Minibinder design against a PemK/MazF family toxin

The target is a type II toxin-antitoxin system PemK/MazF family toxin from Micrococcaceae; the sequence may be one domain of it.

Target sequence: MPPEQNRTTHPRRPVVVLTGDHKNDDSDWPIVVVCPVSSGAQVSEYDVRIPANTGGLSSKGWARVCLIQPLDKAFLDDRIGQLEANMVDQLMANYLGYLGAI

Starting binder sequence: MKLTEEERKKRIKAIEAILKKLDEMIKEGKADDINVVYTYSPPPEYPIEESEGISISEIIKLANPKVMKRVLEEFLKKLR

Predicted complex (target, then binder):
């Protein structure tokens, strides 16, 4: 059985943390809500483009809004950057639209 | 999206109730406007593409309340 690889030895993927600090800083709450980011083409009308050299990303990416999901905080490794508020607002607006709430 | 007048009024009231809760969370001083990008390393056999997602009620409680407030205020302007 191949062992699960050490996180420092696997390719890491970027995520945007959407949880507020009331949960991020709560040591008794083990979950964050994240939006994965990947390169390549737009896949969904809800994807939000992240320009090159933004949020710690050297190349263009897409925030994959339809994949917003809870993750165990233990899966987060390194902080690599920060997005502008208007971009995060767009991610959340697209997600609420995807869910049919707005 | 096309809403009946009754549906529009109901949605306005629901959003107003949510905004009141968000204002309370922000007033309590717990929310920073931090929109951090991390790397992550999930186990290889747990593909991110098969996410179950998160409910509207859960995201309202968990998300950055300043972000949620700005988004819902803009939508409320369109409903009114």
């Amino acid at each position: 059985m191949p062992p699960e690889q050490n996180r420092t030895t696997h390719p890491r993927r970027p995520v945007v943390v959407l949880t507020g600090d009331h949960k991020n800083d709560d040591s008794d709450w083990p979950i964050v809500v994240v939006c994965p980011v990947s390169s390549g083409a737009q896949v969904s009308e809800y994807d939000v483009r992240i320009p090159a050299n933004t949020g710690g990303l050297s190349s263009k990416g897409w925030a994959r809004v339809c994949l917003i999901q809870p993750l165990d905080k233990a899966f987060l490794d390194d902080r690599i950057g920060q997005l502008e508020a208007n971009m995060v607002d767009q991610l959340m607006a697209n997600y609420l639209g995807y869910l049919g709430a707005i | 999206m096309k809403l009946t007048e009754e549906e529009r009024k109901k949605r306005i009231k629901a959003i107003e109730a949510i905004l009141k809760k968000l204002d309370e969370m922000i007033k309590e001083g717990k929310a920073d406007d931090i929109n951090v990008v991390y790397t992550y390393s999930p186990p290889p056999e747990y593909p991110i593409e098969e996410s179950e997602g998160i409910s509207i009620s859960e995201i309202i409680k968990l998300a950055n309340p300043k972000v949620m407030k700005r988004v819902l205020e803009e939508f409320l302007k369109k409903l009114r």

Every effect reported here rests on an interface score from a structure prediction model, so structures and outcomes alike are computed, not measured.

1. The first candidate makes three replacements in the starting design: alanine in place of Ile56 in helix 2, glycine in place of Ala63 in the loop that follows, and proline in place of Val67 in helix 3. Ile56 rests against the target's Leu99 and Ala101, and Val67 against the target's Val88 and Met92. Ala63 makes only light contact with the target, around Leu18 to His22 and at Met92. By the score, this candidate is far inferior to the starting design, which remains the best design so far. The model settles on no trustworthy placement, so the new contacts cannot be read. One likely factor is size: alanine offers much less greasy surface to Leu99 and Ala101 than isoleucine does. The three replacements cannot be told apart.

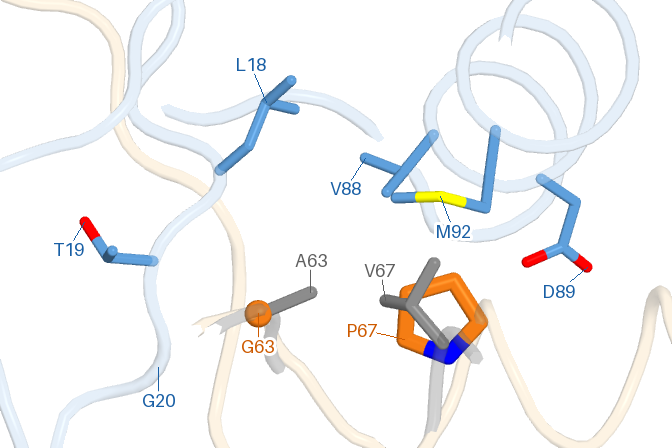
Proline in place of Val67 and glycine in place of Ala63, with the old side chains gray, the new ones orange and target residues including Leu18, Val88 and Met92 blue. Only one of the repeated predictions is pictured each time, with dashes for its possible hydrogen bonds; only those that persist from model to model count as bonds in the text.

2. This candidate places tyrosine in place of Pro42 and isoleucine in place of Leu62. Pro42 lies in the loop after the binder's strand and touches the target's Phe75. Leu62, in helix 2, sits among the target's Lys23, Trp29 and Val33, and its backbone bonds to that of the target's Gly20. The model rates the candidate less likely to bind, and neither replacement is kept. Tyr42 loses Phe75 and merely brushes the target's Pro11 and Leu71. Ile62 keeps all its old contacts and adds Thr19. Elsewhere, the binder's Ile48 lets go of the target's Pro36 and Gln69. Tyrosine may be too bulky for the place proline filled, though the shared result doesn't prove it.

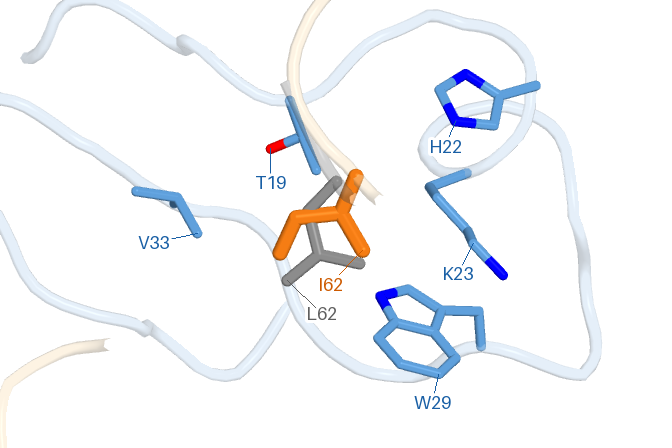
Isoleucine in place of Leu62, near the target's Lys23, Trp29 and Val33.

3. Three replacements come together here: threonine in place of Ser41, alanine in place of Val71 and histidine in place of Leu72. Ser41, in a loop, pairs backbone to backbone with the target's Phe75 and hydrogen-bonds to the target's Asp77. Val71 and Leu72 are in helix 3, the first against the target's Asp89, Met92 and Ala93, the second against its Leu96. Predicted binding is far weaker, and the starting design stands. With no dependable pose, the contacts can't show which replacement matters. Histidine is more polar than leucine, which probably suits the greasy Leu96 less well.

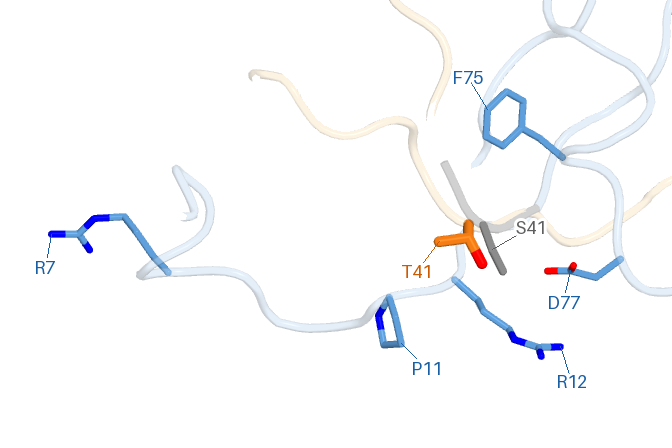
Threonine in place of Ser41, near the target's Arg12, Phe75 and Asp77.

4. Here valine stands in place of Pro42 and tryptophan in place of Met68. Pro42 touches the target's Phe75 from its loop, while Met68, in helix 3, packs against the target's Met92. The candidate is a far poorer predicted binder than the best design so far, and both replacements are dropped. The model again commits to no arrangement of the two chains. Tryptophan is much bulkier than methionine and may not fit beside Met92, but valine at position 42 could equally share the blame.

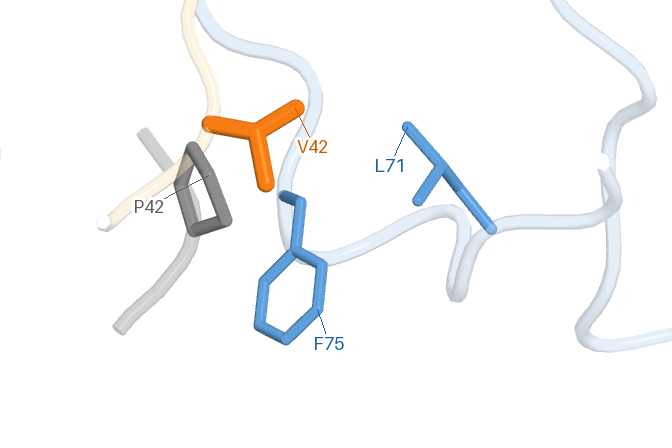
Valine in place of Pro42, laid onto the earlier design's pose, near the target's Leu71 and Phe75.

5. The next candidate has lysine in place of Ala17, proline in place of Ile48 and phenylalanine in place of Leu62. Ala17, in helix 1, has no lasting contact with the target. Ile48, in a loop, packs against the target's Pro36 and Gln69 and makes a backbone hydrogen bond to Gln69. Leu62 fills its place among Lys23, Trp29 and Val33 of the target. The three together are predicted to impair binding severely, so the starting design is retained. No reliable interface emerges to compare. Phenylalanine is larger than leucine and perhaps crowds this part of the target, but the effect cannot be assigned to one residue.

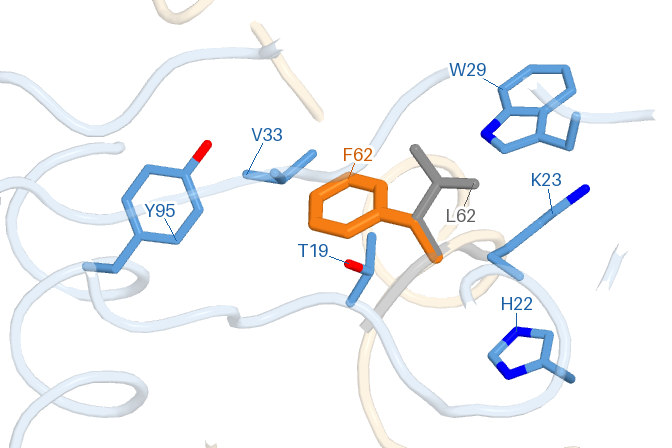
Phenylalanine in place of Leu62, near the target's Lys23, Trp29 and Val33.

6. Valine in place of Ile59, isoleucine in place of Leu62 and isoleucine in place of Pro65 make up this candidate. Ile59 and Leu62 share helix 2: Ile59 meets the target's Val33, Met92 and Tyr95, and Leu62 meets Lys23, Trp29 and Val33. Pro65, at the start of helix 3, only grazes the target's His22. By the model, the candidate is far less likely to bind, and nothing is carried forward. The pose is too uncertain to give contacts. Valine is smaller than isoleucine, which may leave Met92 and Tyr95 less well covered; the other two replacements remain possible causes.

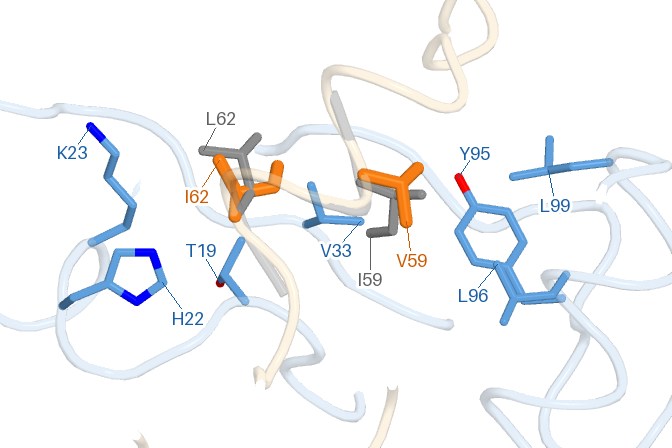
Isoleucine in place of Leu62 and valine in place of Ile59, near the target's Lys23, Val33 and Tyr95.

7. This candidate combines threonine in place of Asn35, tryptophan in place of Pro42 and leucine in place of Phe75. Asn35, in the loop before the strand, packs against the target's Val88 and pairs by backbone with the target's Leu83. Pro42 touches the target's Phe75, and the binder's own Phe75, in helix 3, covers the target's Ile102. The score places the candidate below the best design so far, which is again the start. Thr35 and Leu75 keep the contacts of the residues they replace. Trp42 loses the target's Phe75 and just reaches Pro11, and Ile48 loses its backbone hydrogen bond to Gln69. Tryptophan's bulk may be a poor match at position 42, though the other replacements could contribute.

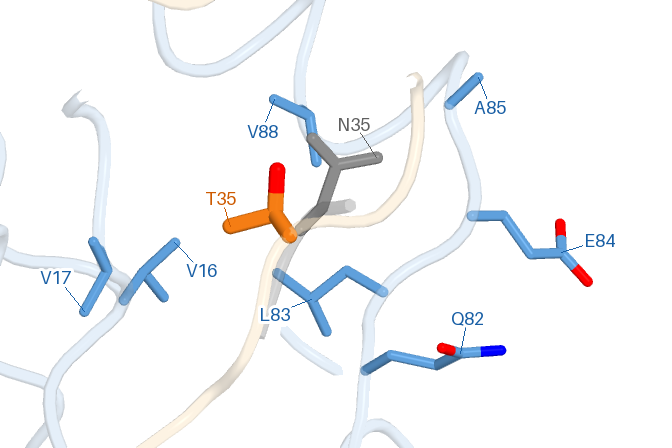
Threonine in place of Asn35, near the target's Leu83 and Val88.

8. Two replacements are tried: tyrosine in place of Val36 and proline in place of Gly53. Val36, in the binder's strand, pairs by backbone with the target's Val17 and packs on the target's Arg79. Gly53, in a loop, lightly touches the target's Ile68, Pro70 and Tyr95. The candidate is superior by the score and becomes the best design so far, with both replacements carried forward. Tyr36 keeps the old contacts and adds the target's Gln82. Pro53 still touches lightly, now at Tyr95, Tyr98 and Leu99. Asn35 gains a side-chain hydrogen bond to the backbone of Val17, while Ile54 trades Tyr95 for Gln69 and Ile59 loses Val33. Tyrosine's larger, partly polar side chain probably suits Arg79 and Gln82, but proline's share is unknown.

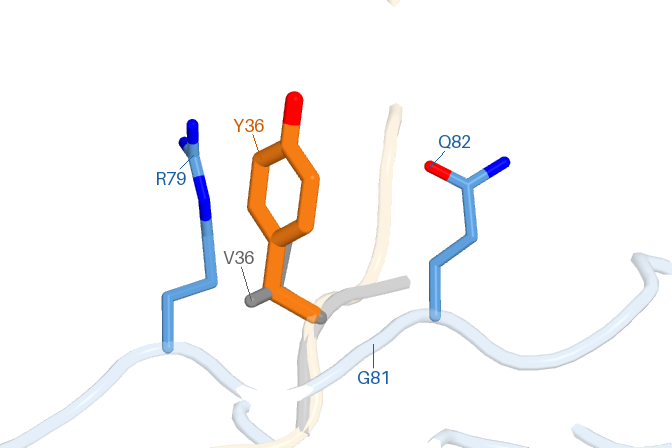
Tyrosine in place of Val36, near the target's Arg79 and Gln82.

9. Starting from that design, this candidate puts valine in place of Tyr36 and asparagine in place of Val67. Tyr36 covers the target's Arg79 and Gln82; Val67, in helix 3, packs on the target's Val88 and Met92. Predicted binding is weaker, so Tyr36 and Val67 stay. Val36 keeps Arg79 and the backbone pairing with Val17 but gives up Gln82, which the binder's Ile34 also loses. Asn67 holds Val88 and gains a hydrogen bond to Asp89, yet no longer packs on Met92. A polar asparagine is likely a poor match for that greasy residue, although the return to valine may matter as much.

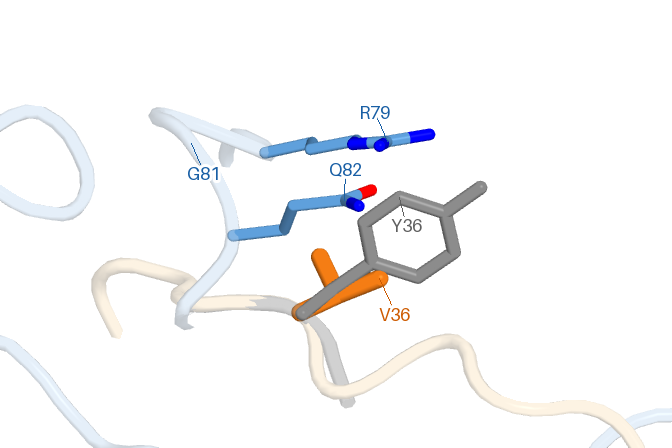
Valine in place of Tyr36, near the target's Arg79 and Gln82.

10. Asparagine in place of Pro44 and arginine in place of Phe75 come next. Pro44, in a loop, scarcely reaches the target's His10, and the binder's Phe75 packs on the target's Ile102. By the model, the candidate is about as likely to bind as the best design so far, which is left unchanged. Asn44 has no settled contact. Arg75 still packs on Ile102, and its side chain hydrogen-bonds to that residue's backbone; Ile15, in helix 1, now joins it there. The new hydrogen bond may make up for the lost aromatic ring.

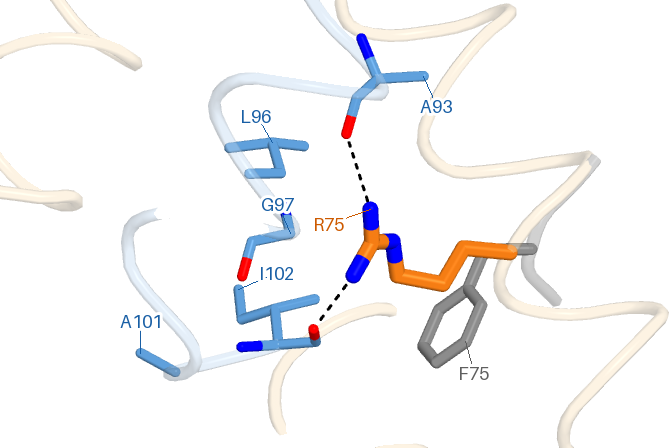
Arginine in place of the binder's Phe75, near the target's Ala101 and Ile102.

11. This candidate brings leucine in place of Ala31, glycine in place of Ser41 and valine in place of Pro65. Ala31, in a loop, lightly touches the target's Asp21. Ser41 pairs by backbone with the target's Phe75 and hydrogen-bonds to Asp77, and Pro65 skims Gly20 and His22. The candidate is a far poorer predicted binder, and all three replacements are set aside. Gly41 loses both kinds of hydrogen bond, leaving slight contact with Arg12, Phe75 and Asp77. Leu31 finds no steady partner, and Val65 still skims His22. Tyr40 loses Leu76, while Ile54 loses Gln69 and its backbone hydrogen bond to Tyr95. Glycine has no side chain with which to hold Asp77, a probable part of the loss.

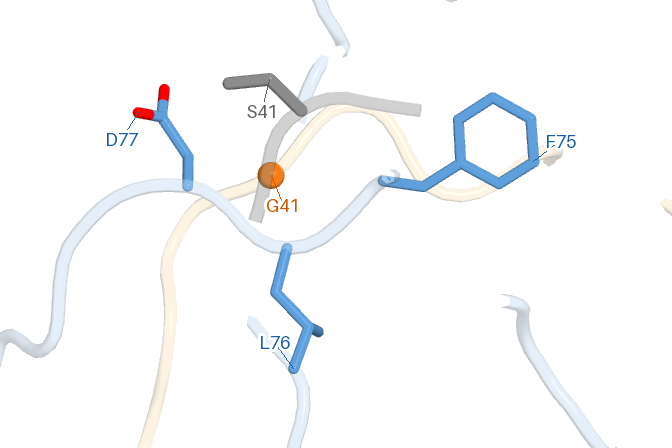
Glycine in place of Ser41, with the old binder laid onto the new pose, near the target's Phe75 and Asp77.

12. Lysine in place of Arg70 and isoleucine in place of Val71 alter neighbors in helix 3. Arg70 packs on the target's Asp89 and forms a salt bridge with it. Val71 lies against Asp89, Met92 and Ala93. Together the replacements are predicted to impair binding greatly, and the best design so far keeps its original pair. The model finds no interface it can stand behind. Lysine preserves the positive charge and isoleucine the greasy character, so simple chemistry does not explain so large a drop.

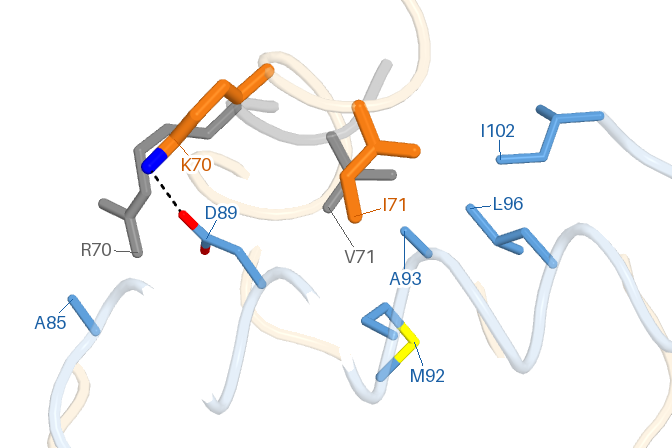
Isoleucine in place of Val71 and lysine in place of Arg70, near the target's Asp89, Met92 and Ala93.

13. The replacements here are lysine in place of Ile34, leucine in place of Ile59 and tyrosine in place of the binder's Phe75. Ile34, in the loop before the strand, packs on the target's Gln82. Ile59, in helix 2, now meets Met92 and Tyr95, and Phe75 covers Ile102. The candidate is a better predicted binder and the new best design so far; all three replacements are carried forward. Lys34 stays on Gln82, Leu59 keeps Tyr95 but not Met92, and Tyr75 remains on Ile102. Glu49 gains a salt bridge with the target's Arg13, Ser51 gains Leu67, and Tyr40 loses Leu76. Lysine probably suits the polar Gln82 better than isoleucine does, but the gain belongs to the set.

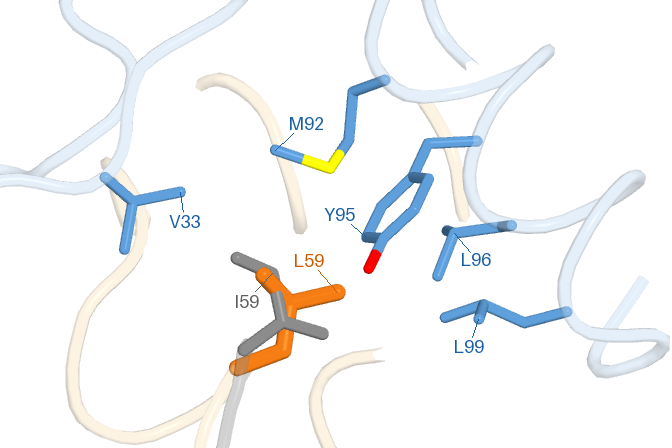
Leucine in place of Ile59, near the target's Met92 and Tyr95.

14. Isoleucine in place of Met25, glutamate in place of Lys34 and proline in place of Glu50 form the next candidate. Met25, in helix 1, packs on the target's His22; Lys34 packs on Gln82; Glu50, in a loop, lightly touches Leu67 and Gln69. Predicted binding is essentially unchanged, and the replacements are not adopted. Ile25 keeps His22, Glu34 makes a backbone hydrogen bond to Gln82, and Pro50 packs on Leu67. Asp32 gains a side-chain hydrogen bond to the backbone of Asp21, Tyr40 regains Leu76, and Pro42 regains Phe75. Against this, Ile48 loses Gln69 and Glu49 loses its salt bridge with Arg13. The gains and losses may offset each other.

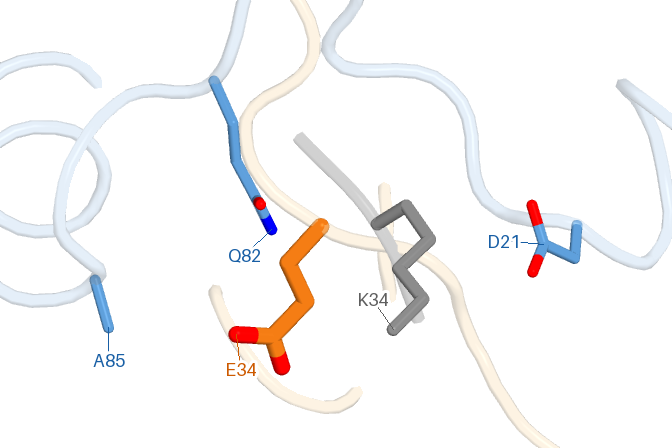
Glutamate in place of Lys34, near the target's Asp21 and Gln82.

15. Three replacements are made: histidine in place of Gly29, lysine in place of Asp32 and threonine in place of Ser41. Gly29, in helix 1, has no steady contact. Asp32, in a loop, lies lightly against the target's Asp21, and Ser41 bonds to Phe75 and Asp77. The model rates this candidate more likely to bind, making it the best design so far with all three replacements kept. His29 packs on the target's His22. Thr41 preserves the earlier bonds and adds a backbone hydrogen bond to Asp77. Lys32 has no steady contact, but Lys34 now forms a salt bridge with Asp21 and a backbone hydrogen bond to Gln82. Ile48 loses its backbone hydrogen bond to Gln69. Removing one negative charge from beside another likely helps. Threonine at position 41 also appears in the much weaker third candidate, so its company evidently matters.

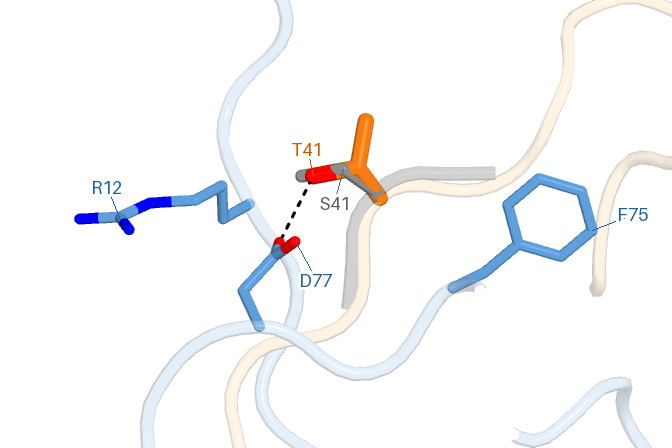
Threonine in place of Ser41, near the target's Arg12, Phe75 and Asp77.

16. Tyrosine in place of Val37, alanine in place of Thr39 and phenylalanine in place of Ile48 are combined. In the strand, Val37 packs on the target's Gly55, Ile80, Gly81 and Leu83 and pairs by backbone with Ile80 and Gly81. Thr39 packs on Arg12 and Ile80, pairs by backbone with Asp77 and Asp78, and adds a side-chain hydrogen bond to Asp78's backbone. Ile48 meets Arg13, Pro36 and Gln69. The candidate is inferior by the score, so the three original residues remain. Tyr37 retains only Leu83, and Ala39 has just faint contacts. Phe48 keeps its partners and adds Val15, and Tyr46 gains Leu71 and Phe75. Lys34 gives up its packing on Asp21 and its hydrogen bond to Gln82. Alanine lacks threonine's hydroxyl, which probably accounts for part of the loss.

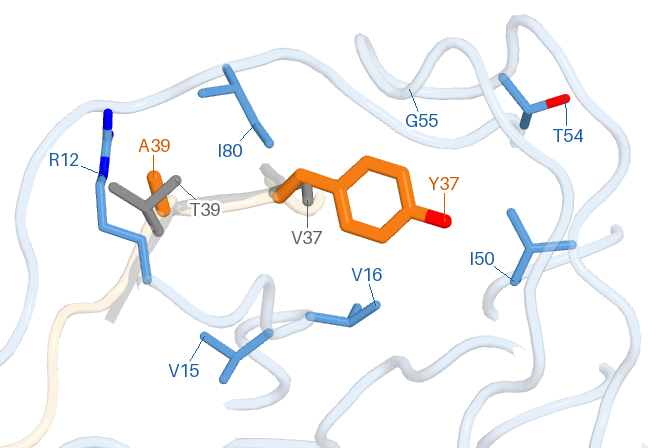
Tyrosine in place of Val37 and alanine in place of Thr39, near the target's Arg12, Gly55 and Ile80.

17. Tyrosine again stands in place of Val37, now with phenylalanine in place of Ile54 and methionine in place of Leu62. Val37 has the strand contacts just described. Ile54, in a loop, packs on the target's Val33 and Pro70 and makes a backbone hydrogen bond to Tyr95; Leu62 packs on Lys23, Trp29 and Val33. Predicted binding is weaker, and the best design so far does not change. Yet Tyr37 keeps every old contact and adds the target's Val16, Val37, Thr54 and Leu57, while Phe54 adds Ile68, Gln69 and Tyr95. Met62 loses Lys23, and Lys34 loses both its salt bridge with Asp21 and its hydrogen bond to Gln82. The lost charge pairing may outweigh the added contact.

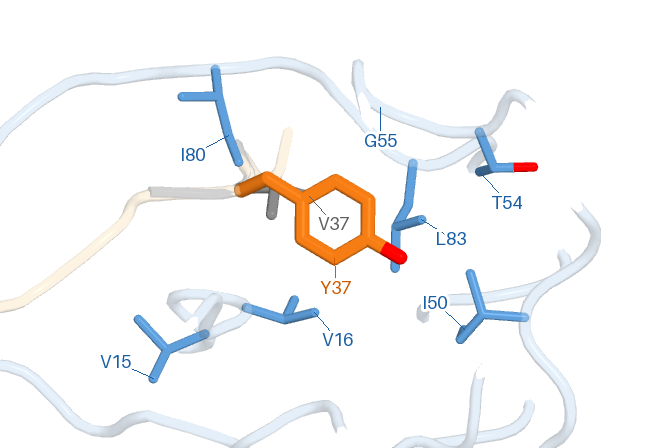
Tyrosine in place of Val37, near the target's Val16, Thr54 and Gly55.

18. This candidate carries arginine in place of Lys34, lysine in place of Glu49 and glutamate in place of Lys61. Lys34 forms a salt bridge with the target's Asp21, Glu49 forms one with Arg13, and Lys61, in helix 2, makes a backbone hydrogen bond to His22. The score shows no real difference from the best design so far, and the replacements are not taken up. Arg34 keeps its bonds and adds a salt bridge with Asp25. Lys49 loses Arg13 but gains a backbone hydrogen bond to Gln69, and Glu61 keeps its bond to His22. Ile48 loses Gln69, and Ser51 loses Cys66 and Leu67. The extra charge pairing at position 34 may be cancelled by the one lost at position 49.

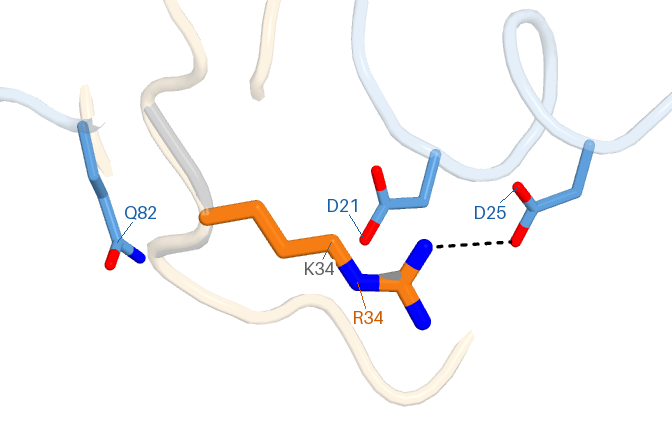
Arginine in place of Lys34, near the target's Asp21, Asp25 and Gln82.

The best design overall is the one from candidate 15. It differs from the start by His29, Lys32, Lys34, Tyr36, Thr41, Pro53, Leu59 and Tyr75, and it is a far better predicted binder than the starting design.

Final binder sequence: MKLTEEERKKRIKAIEAILKKLDEMIKEHKAKDKNYVYTYTPPPEYPIEESEPISISELIKLANPKVMKRVLEEYLKKLR

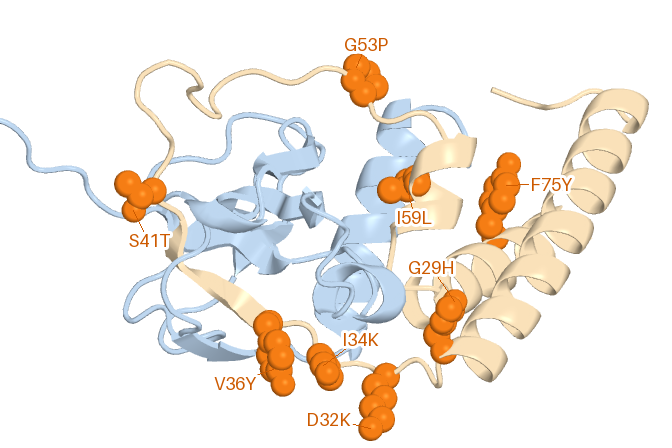
The whole final complex, with the target pale blue, the binder pale orange and the side chains that differ from the start shown as orange spheres.

What the predictions favor for this target is a binder strand, positions 36 to 40, paired by backbone with the target's strands, and two helices that cover a greasy patch. In the strand, they favor tyrosine at 36, beside Arg79 and Gln82, and the original valine at 37 and threonine at 39. Tyrosine at 37 appears only in weaker candidates, even when it adds contacts. Position 41 seems to need a small side chain with a hydroxyl to reach Asp77; glycine does badly there, though in company.

On the helices, the favored side chains are greasy and closely fitted: isoleucine at 56, leucine at 59 and 62, valine at 67 and 71, and methionine at 68. Isoleucine, phenylalanine and methionine at 62 all occur in weaker candidates, always alongside other replacements. Arginine at 70 pairs with Asp89, and even lysine there accompanies a large predicted loss. Position 75 looks more tolerant, with tyrosine in the best design and arginine in a candidate that scores about the same.

Near the target's Asp21, positive charge is the better expectation: lysine or arginine at 34, and no aspartate at 32. Glutamate at 34 costs little in its one trial, so this preference is modest. In the loops, proline at 42 and isoleucine at 48 and 54 are worth keeping, since every replacement tried there belongs to a weaker candidate. The predictions advise against bulky side chains at 42, polar ones facing Met92 or Leu96, and judging a design by its number of contacts alone. Most replacements were tested in groups, so these remain leanings to be checked one residue at a time.